A phenylalanine on one helix of bacterial holo-[acyl-carrier-protein] synthase marked the site approached by this nanobody: a small hydrophobic patch bordered by arginines. Nothing was measured at the bench, and all structures and effects on binding were computed.

Target sequence: MIRGIGTDIIDVKRIRASILRSPAFQKRVFSDNEITYCDEAKGRMRFERYAGRFAAKEAFLKACGTGLSGPFRFNEITVTHTPLKQPEITLMGQTAVTFQQTLGGKMFLSLSHLPQYAIATVLIEK

Starting nanobody: EVQLVESGGGLVQAGGSLRLSCVASGISIAYDRMAWYRQPPGNERDWVATILDGFISYADSVKGRFTVSRDNAKNTLYLQMNSLEPEDTATYYCWDNFHRIWGQGTLVTVSS

Predicted structure:
């Protein structure tokens, strides 16, 4: 049964501006493994990767709706990769606990981007 | 002490406006993901709006009527509420996602 679906679209230039303006923004929004992954890329691709991760976190929260009642952190909603190099949502720390105690279920992620925009869709199935 | 304190609530006629403030002390809220929630009488707490740096989103029920802003110099989050409806009656809370802190709430009552 589908419990929720969320979609978000993010302007890559706005993510670039936020990251360049503040190291605190980067650390509070992205996990360390996401920062490592995004920073392996150069130029525009670096910021497209960040925009995709930001879009994924927002899409996840939209898919949860009001069902994620409890403490969470934005940088604990992470994009990781399967062994086949497919992006997926991985929850860490207290955010993982909150999700299991409230919604639970299996999460599916799809990402796409252009130089100007990144889009993410998250679906939660129980 | 670390706290968030909401103010600006009160009684207002339908169609009116209010501006809520959330003042942080003991922490900086610059660059934090901040949110407004509301709890109608006898109901659960509902999400209203979120701000993270320049990224802002709203619940469908308040889009076009409510505006979130932040003044980093005053360490204050704002919620401008226009075209208020009786269904907007609730206790309004601010939430700091990074520090995981709620304010104590401010009551808004919208009468017909």
């Amino acid at each position: 049964m589908i419990r929720g679906i969320g979609t978000d679209i993010i302007d890559v230039k706005r993510i670039r501006a936020s990251i360049l303006r503040s190291p605190a923004f980067q650390k509070r929004v992205f996990s360390d493994n996401e920062i490592t992954y995004c920073d392996e890329a150069k130029g525009r691709m670096r910021f497209e990767r960040y925009a995709g991760r930001f879009a994924a976190k927002e899409a996840f929260l939209k898919a949860c709706g009001t069902g994620l009642s409890g403490p969470f952190r934005f940088n604990e909603i992470t994009v990781t990769h399967t062994p086949l190099k497919q992006p997926e949502i991985t929850l860490m720390g207290q955010t993982a606990v909150t999700f299991q105690q409230t919604l639970g279920g299996k999460m599916f992620l799809s990402l796409s981007h252009l130089p100007q925009y990144a889009i993410a869709t998250v679906l939660i199935e129980k | 002490e670390v706290q968030l304190v909401e103010s600006g609530g009160g009684l207002v006629q339908a169609g009116g406006s209010l501006r809520l403030s959330c003042v942080a002390s003991g922490i900086s809220i610059a660059y934090d993901r901040m949110a407004w929630y509301r709890q109608p009488p006898g109901n659960e707490r509902d999400w209203v709006a979120t701000i993270l740096d320049g990224f802002i989103s709203y619940a469908d029920s308040v889009k076009g009527r409510f505006t979130v802003s932040r003044d980093n110099a005053k360490n204050t989050l704002y919620l401008q509420m226009n075209s208020l409806e009786p269904e907007d009656t609730a206790t309004y809370y601010c939430w700091d996602n990074f520090h995981r802190i709620w304010g104590q709430g401010t009551l808004v009552t919208v009468s017909s």

Residues are numbered sequentially along each chain, not by an antibody scheme. The phenylalanine was target F25, and with V29, F54 and F74 it received L52 of the binder's CDR2. The rest of that loop lay against the target helix bearing R14, S18 and R21. CDR1 reached target S22, A24 and R28, while CDR3 followed the target loop around F72 and R73. Each round made replacements in the running best, which at first was the starting nanobody.

## Round 1: Position 98

F98→Y added a hydroxyl to a CDR3 residue that rested against target R28 and made a backbone hydrogen bond to target R73. The predicted effect on binding was about neutral, and the starting design was retained. Tyrosine kept both contacts and also leaned on R73, so the site appeared to have room for the hydroxyl without rewarding it.

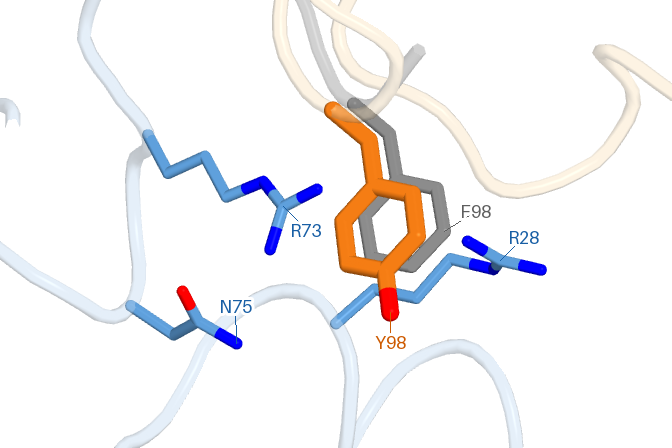
F98→Y beside target R28, R73 and N75, with the old side chain gray, the new one orange and target residues blue. Dashes in these pictures mark polar contacts in a single prediction; the description keeps to bonds found in a majority of the models.

## Round 2: Positions 30 and 54

A30→K changed a CDR1 residue that only grazed target R28, and G54→E changed a CDR2 residue whose backbone bonded to target R14. Predicted binding under the pair was improved, and both were carried forward. E54 kept the backbone bond and added a salt bridge to target R21, whereas K30 found no lasting partner. The bridge may have helped, as may the removal of a flexible glycine, but neither replacement was tested alone.

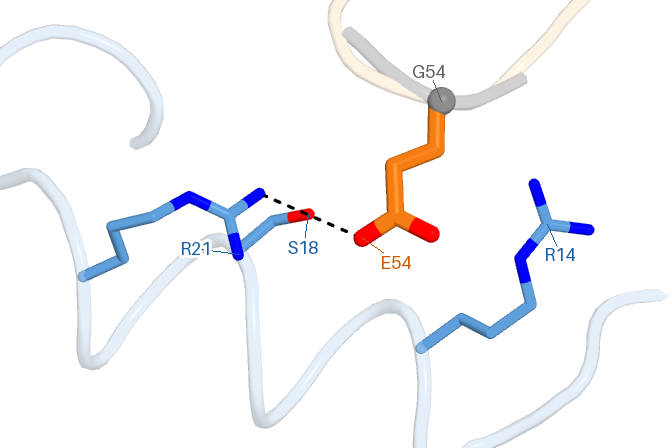
G54→E with target R14, S18 and R21.

## Round 3: Positions 31, 32, 53 and 55

Y31→T and D32→L altered CDR1, where the tyrosine lay on target S22 and A24 and the aspartate paired with target R28. In CDR2, D53→N neutralized the partner of target S18 and R21, and F55→Y modified a ring set among target R14, I15, F25 and F54. This form was predicted to grip the target far less tightly and was dropped. It could not be placed reliably, so the loss of two salt bridges was only one possible cause.

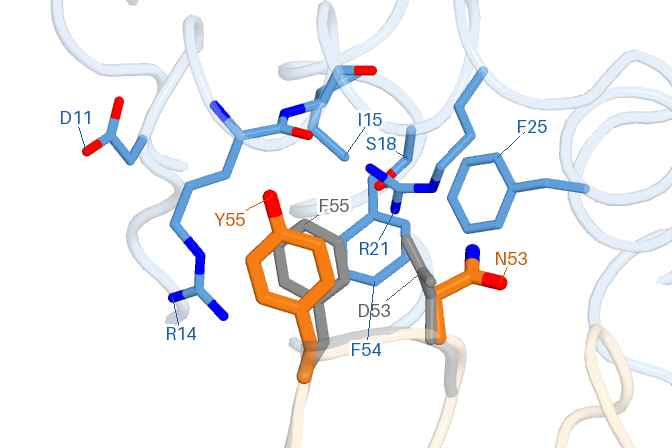
F55→Y and D53→N laid onto the earlier pose, near target R14, I15, S18, R21, F25 and F54.

## Round 4: Positions 33, 52, 53 and 55

R33→S removed a CDR1 arginine that paired with target E58 and touched target F74. With it came L52→W on the hydrophobic patch, D53→E opposite target R21, and F55→N beside target I15 and F54. Modelled binding trailed that of the running best by a wide margin, and no dependable arrangement emerged. A bulky tryptophan could have crowded the patch and asparagine could have covered it poorly, though the four effects were inseparable.

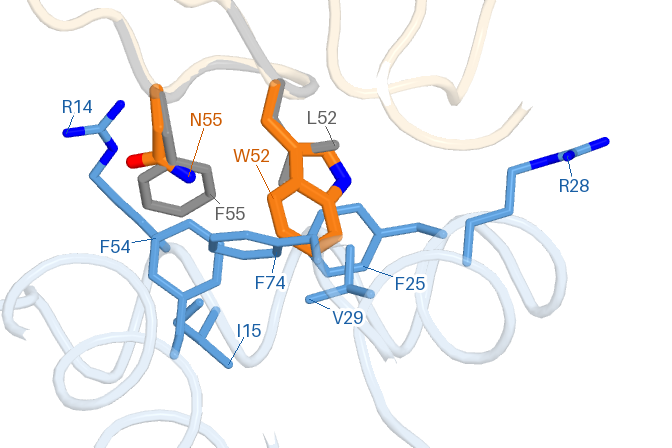
L52→W and F55→N laid onto the earlier pose, among target I15, F25, V29, F54 and F74.

## Round 5: Positions 31 and 98

Y31→F took the hydroxyl from the ring on target S22 and A24, while F98→I replaced the ring against target R28. The computed effect on binding was strongly negative, and the pair was discarded. The binder's position became uncertain, leaving no contacts to explain the result. Branched isoleucine may have suited the flat end of an arginine less well than a ring did.

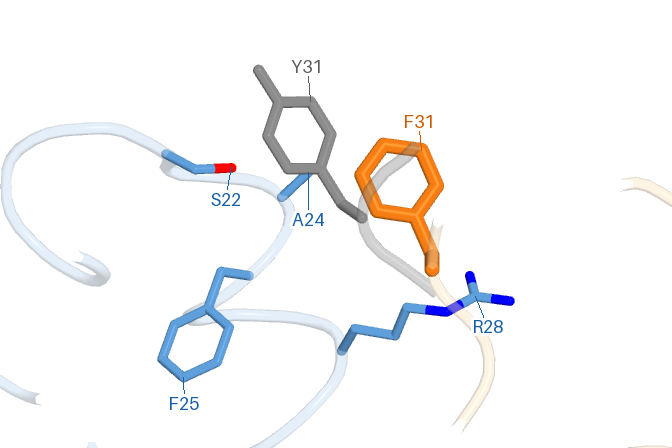
Y31→F with target S22, A24, F25 and R28.

## Round 6: Position 32

D32→N exchanged the carboxylate paired with target R28 for an amide of similar size. Predicted binding under this single replacement was severely impaired, and aspartate stayed. No trustworthy complex was obtained. An amide can hydrogen-bond to arginine but cannot balance its charge, which suggested that the binder, with the surrounding sequence it then had, depended on that negative charge.

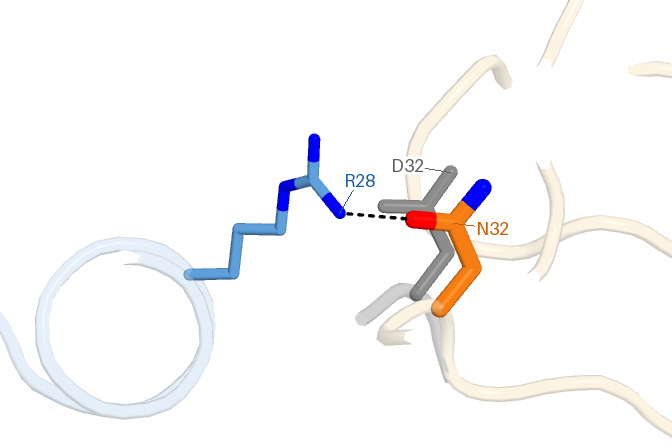
D32→N opposite target R28.

## Round 7: Positions 32 and 52

D32→Q put a longer, neutral side chain in place of the partner of target R28, and L52→F enlarged the residue on target F25, V29, F54 and F74. This form was expected to hold the target much less tightly and was set aside. Its placement was unresolved; lost charge, crowding at the patch or both could have been responsible.

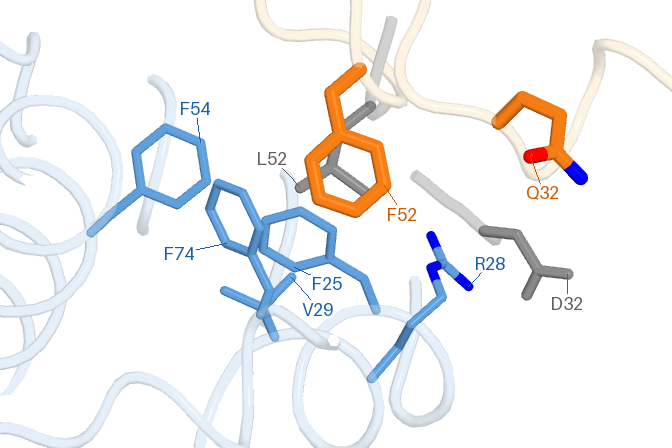
L52→F and D32→Q with target F25, R28, V29, F54 and F74.

## Round 8: Positions 55 and 97

F55→I replaced the ring beside target I15 and F54. N97→I replaced a CDR3 amide that hydrogen-bonded to the backbone of target F72 and F74. Predicted binding fell far behind that of the running best, with no credible geometry for the complex. Isoleucine has no side-chain group to satisfy an exposed backbone, a plausible cost that could not be separated from the loss of the ring.

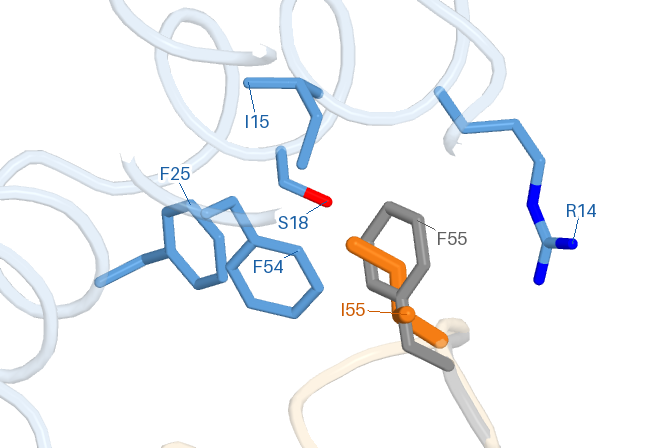
F55→I among target R14, I15, S18, F25 and F54.

## Round 9: Positions 32 and 100

D32→Y changed the partner of target R28. R100→K changed a CDR3 arginine that formed a salt bridge with target E76 and lay along target P71, R73 and Q94. The modelled effect on binding was sharply negative, and neither was kept. The variant had no well-defined position. Lysine preserved the charge at 100 while tyrosine removed it at 32, but arginine's broader hydrogen bonding could also have been missed.

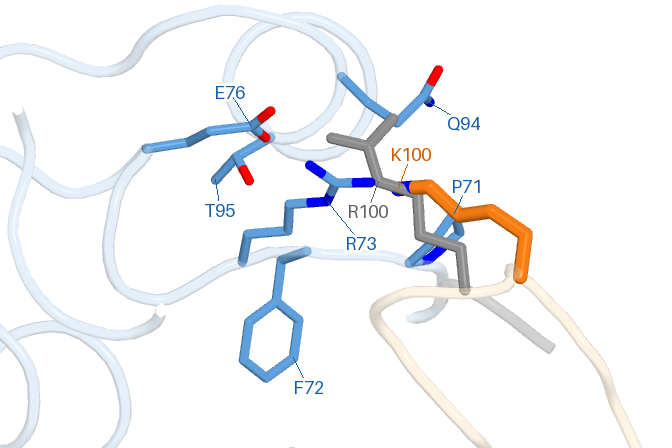
R100→K near target P71, R73, E76, Q94 and T95.

## Round 10: Position 54

E54→V replaced the glutamate that paired with target R21 and bonded through its backbone to target R14. Binding under this replacement was predicted to improve, and valine entered the running best. The backbone bond survived and the salt bridge vanished, showing that the bridge was dispensable. In CDR3, N97 gained a hydrogen bond to the backbone of target G70, and R100 gained one to target T95. A β-branched residue may have restrained CDR2 and subtly reseated the binder.

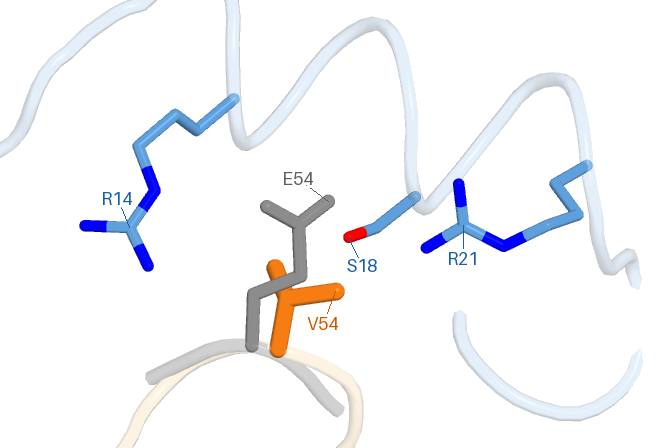
E54→V with target R14, S18 and R21.

## Round 11: Positions 50 and 97

T50→Q lengthened a CDR2 residue that scarcely reached target L68 and S69, and N97→S shortened the residue bonded to the backbone of target G70 and F72. The resulting form had a far weaker predicted grip and was dropped. Q50 hydrogen-bonded to target E58 and binder W95 met target P71, but S97 merely brushed the loop. Binder R100 also lost its bonds to target T95 and the P71 backbone. The new contacts apparently could not compensate for a loosened CDR3.

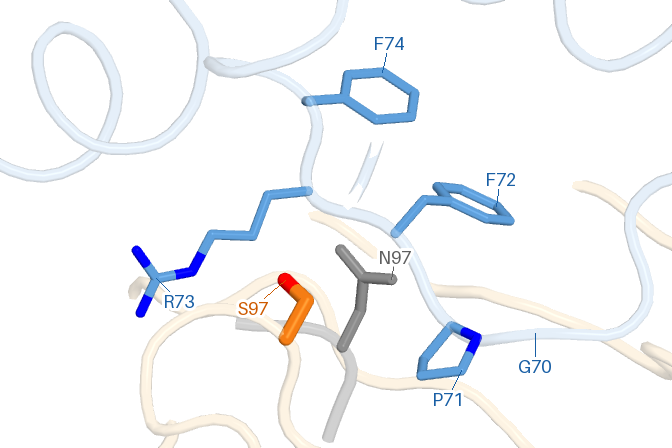
N97→S beside target G70, P71, F72, R73 and F74.

## Round 12: Position 52

L52→F, now alone, enlarged the leucine seated on target F25, V29, F54 and F74. Computed binding by the variant trailed that of the running best badly, so leucine remained. Phenylalanine touched the same residues, while binder Y31 lost contact with target F25. That small difference hardly explained so large a penalty, although a rigid ring may have fitted the patch less closely.

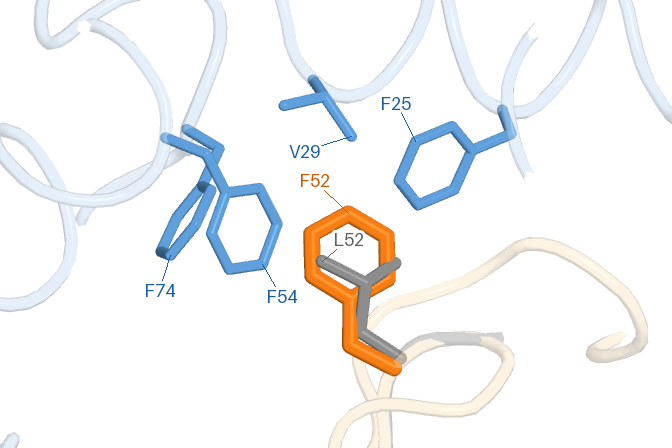
L52→F against target F25, V29, F54 and F74.

## Round 13: Positions 31, 35, 55 and 98

Y31→L removed the ring on target S22, A24 and F25, and F55→L removed the one on target R14, I15 and F54. They were joined by A35→V, at the fringe of target S69, and F98→Y, against target R28 and R73. The predicted effect on binding was negative, and the set was not kept.

L55 and Y98 preserved their predecessors' contacts, L31 shifted to target R28, and V35 had no stable partner. Binder L52 lost target F74, and binder N97 lost its bond to target G70. The cost may therefore have been spread across the interface.

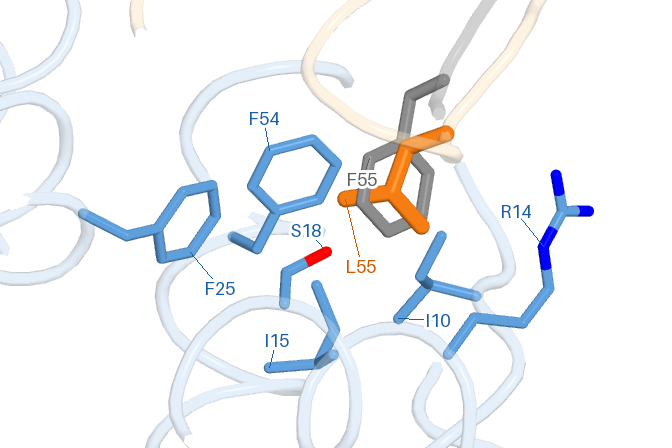
F55→L among target I10, R14, I15, F25 and F54.

## Round 14: Positions 53 and 55

D53→R reversed the charge of a residue that bonded to target S18, paired with target R21 and touched target F25. F55→L accompanied it beside target R14, I15 and F54. Modelled binding under the pair was greatly impaired, and the running best stood. The binder adopted a different pose, in which neither new residue held contact. Since L55 had stayed in place in the previous round, repulsion between binder R53 and target R21 was the likelier cause.

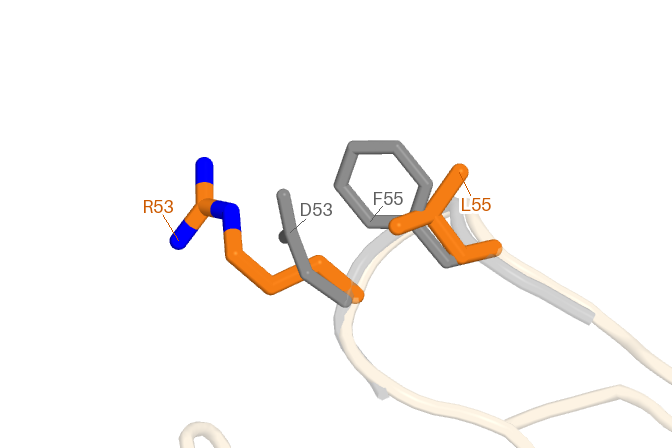
F55→L and D53→R, with the old binder laid onto the new pose.

## Round 15: Positions 31, 32, 98 and 99

In CDR1, Y31→D replaced the ring on target S22, A24 and F25, and D32→N neutralized the partner of target R28. In CDR3, F98→Y modified the ring against target R28 and R73, and H99→E changed a residue that only skimmed them. This form was predicted to grip the target more tightly, and all four replacements were carried forward.

D31 hydrogen-bonded to target S22 while still touching A24 and F25, and N32 hydrogen-bonded to target R28. Y98 kept the earlier contacts, and E99 made no persistent one. D32→N had been very costly alone, so context evidently mattered. The new acids at 31 and 99 may have restored negative charge near the target's arginines, but no single replacement could be credited.

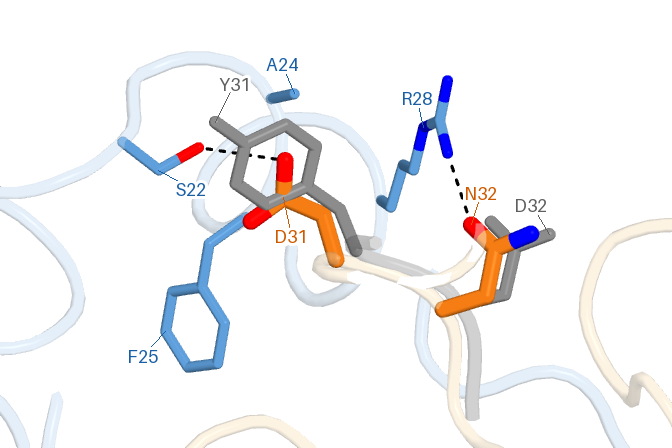
Y31→D and D32→N with target S22, A24, F25 and R28.

## Round 16: Positions 31, 53, 55 and 98

D31→E lengthened the partner of target S22, and D53→S removed the acid facing target S18 and R21. F55→Y added a hydroxyl near target I15 and F54, while Y98→M removed the ring on target R28 and R73. Predicted binding fell well short of the running best, a large loss that left no reliable structure to inspect. A missing salt bridge and a hydroxyl in hydrophobic surroundings were both plausible contributors.

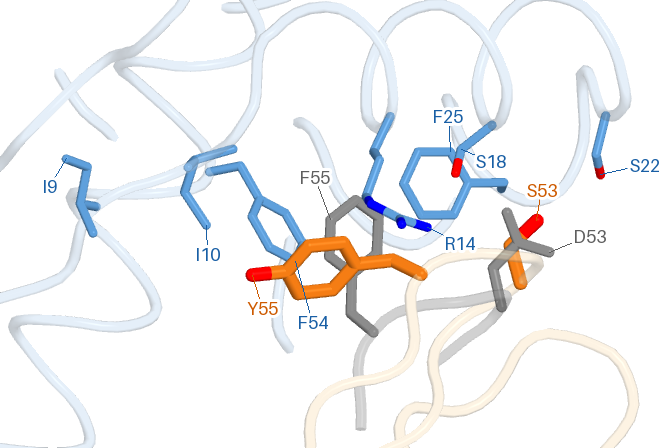
F55→Y and D53→S near target I10, R14, S18, F25 and F54.

## Round 17: Positions 31, 33, 95 and 98

D31→N neutralized the partner of target S22, and R33→K changed the residue on target F74. W95→L removed a CDR3 tryptophan that lay on target G70 and bonded to its backbone, and Y98→F trimmed the ring against target R28 and R73. The computed effect on binding was strongly negative, and the variant was discarded.

K33 and F98 kept their contacts, N31 retained target S22 and A24 but lost F25, and L95 moved to target P71. Binder N97 lost its bond to target G70, binder R100 traded its bond to target P71 for simple contact, and framework W47 left target T66. Weaker hydrogen bonding along the target loop probably contributed, perhaps with the lost charge at 31.

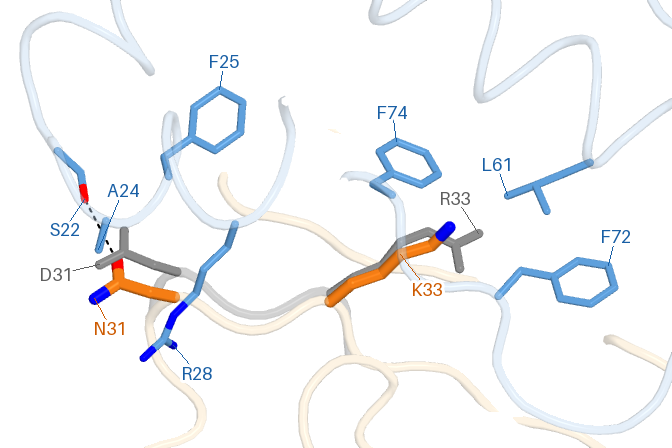
D31→N and R33→K with target S22, A24, F25, R28 and F74.

## What the target wanted

The best design came from round 15, and its predicted binding far exceeded that of the start. It carried A30→K, Y31→D, D32→N, G54→V, F98→Y and H99→E, and its interface was modelled with confidence.

Final nanobody: EVQLVESGGGLVQAGGSLRLSCVASGISIKDNRMAWYRQPPGNERDWVATILDVFISYADSVKGRFTVSRDNAKNTLYLQMNSLEPEDTATYYCWDNYERIWGQGTLVTVSS

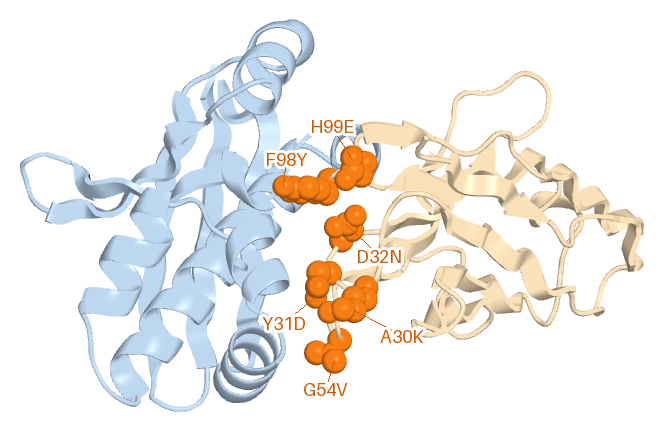
The whole final complex, with the target pale blue, the binder pale orange and side chains that differ from the start as orange spheres.

The predictions favored leucine at binder position 52 and phenylalanine at 55 on the hydrophobic patch, with aspartate at 53 to meet target S18 and R21. Of these, only 52 was varied alone. At binder position 54, valine was preferred to glutamate despite the lost salt bridge. In CDR3, the favored design used W95, N97 and R100 to hydrogen-bond to the backbone of the target's G70–F72 loop, with R100 also pairing with target E76. Either phenylalanine or tyrosine served at 98, against target R28 and R73.

Near target R28, the predictions appeared to favor negative charge with some freedom in its placement: aspartate at binder position 32, or asparagine there with acids at 31 and 99. They argued against a larger aromatic residue at 52 and against neutralizing 32 by itself. Less directly, through combined replacements, they also argued against a positive charge at 53 and against stripping CDR3 of the side chains that bonded to the target's backbone.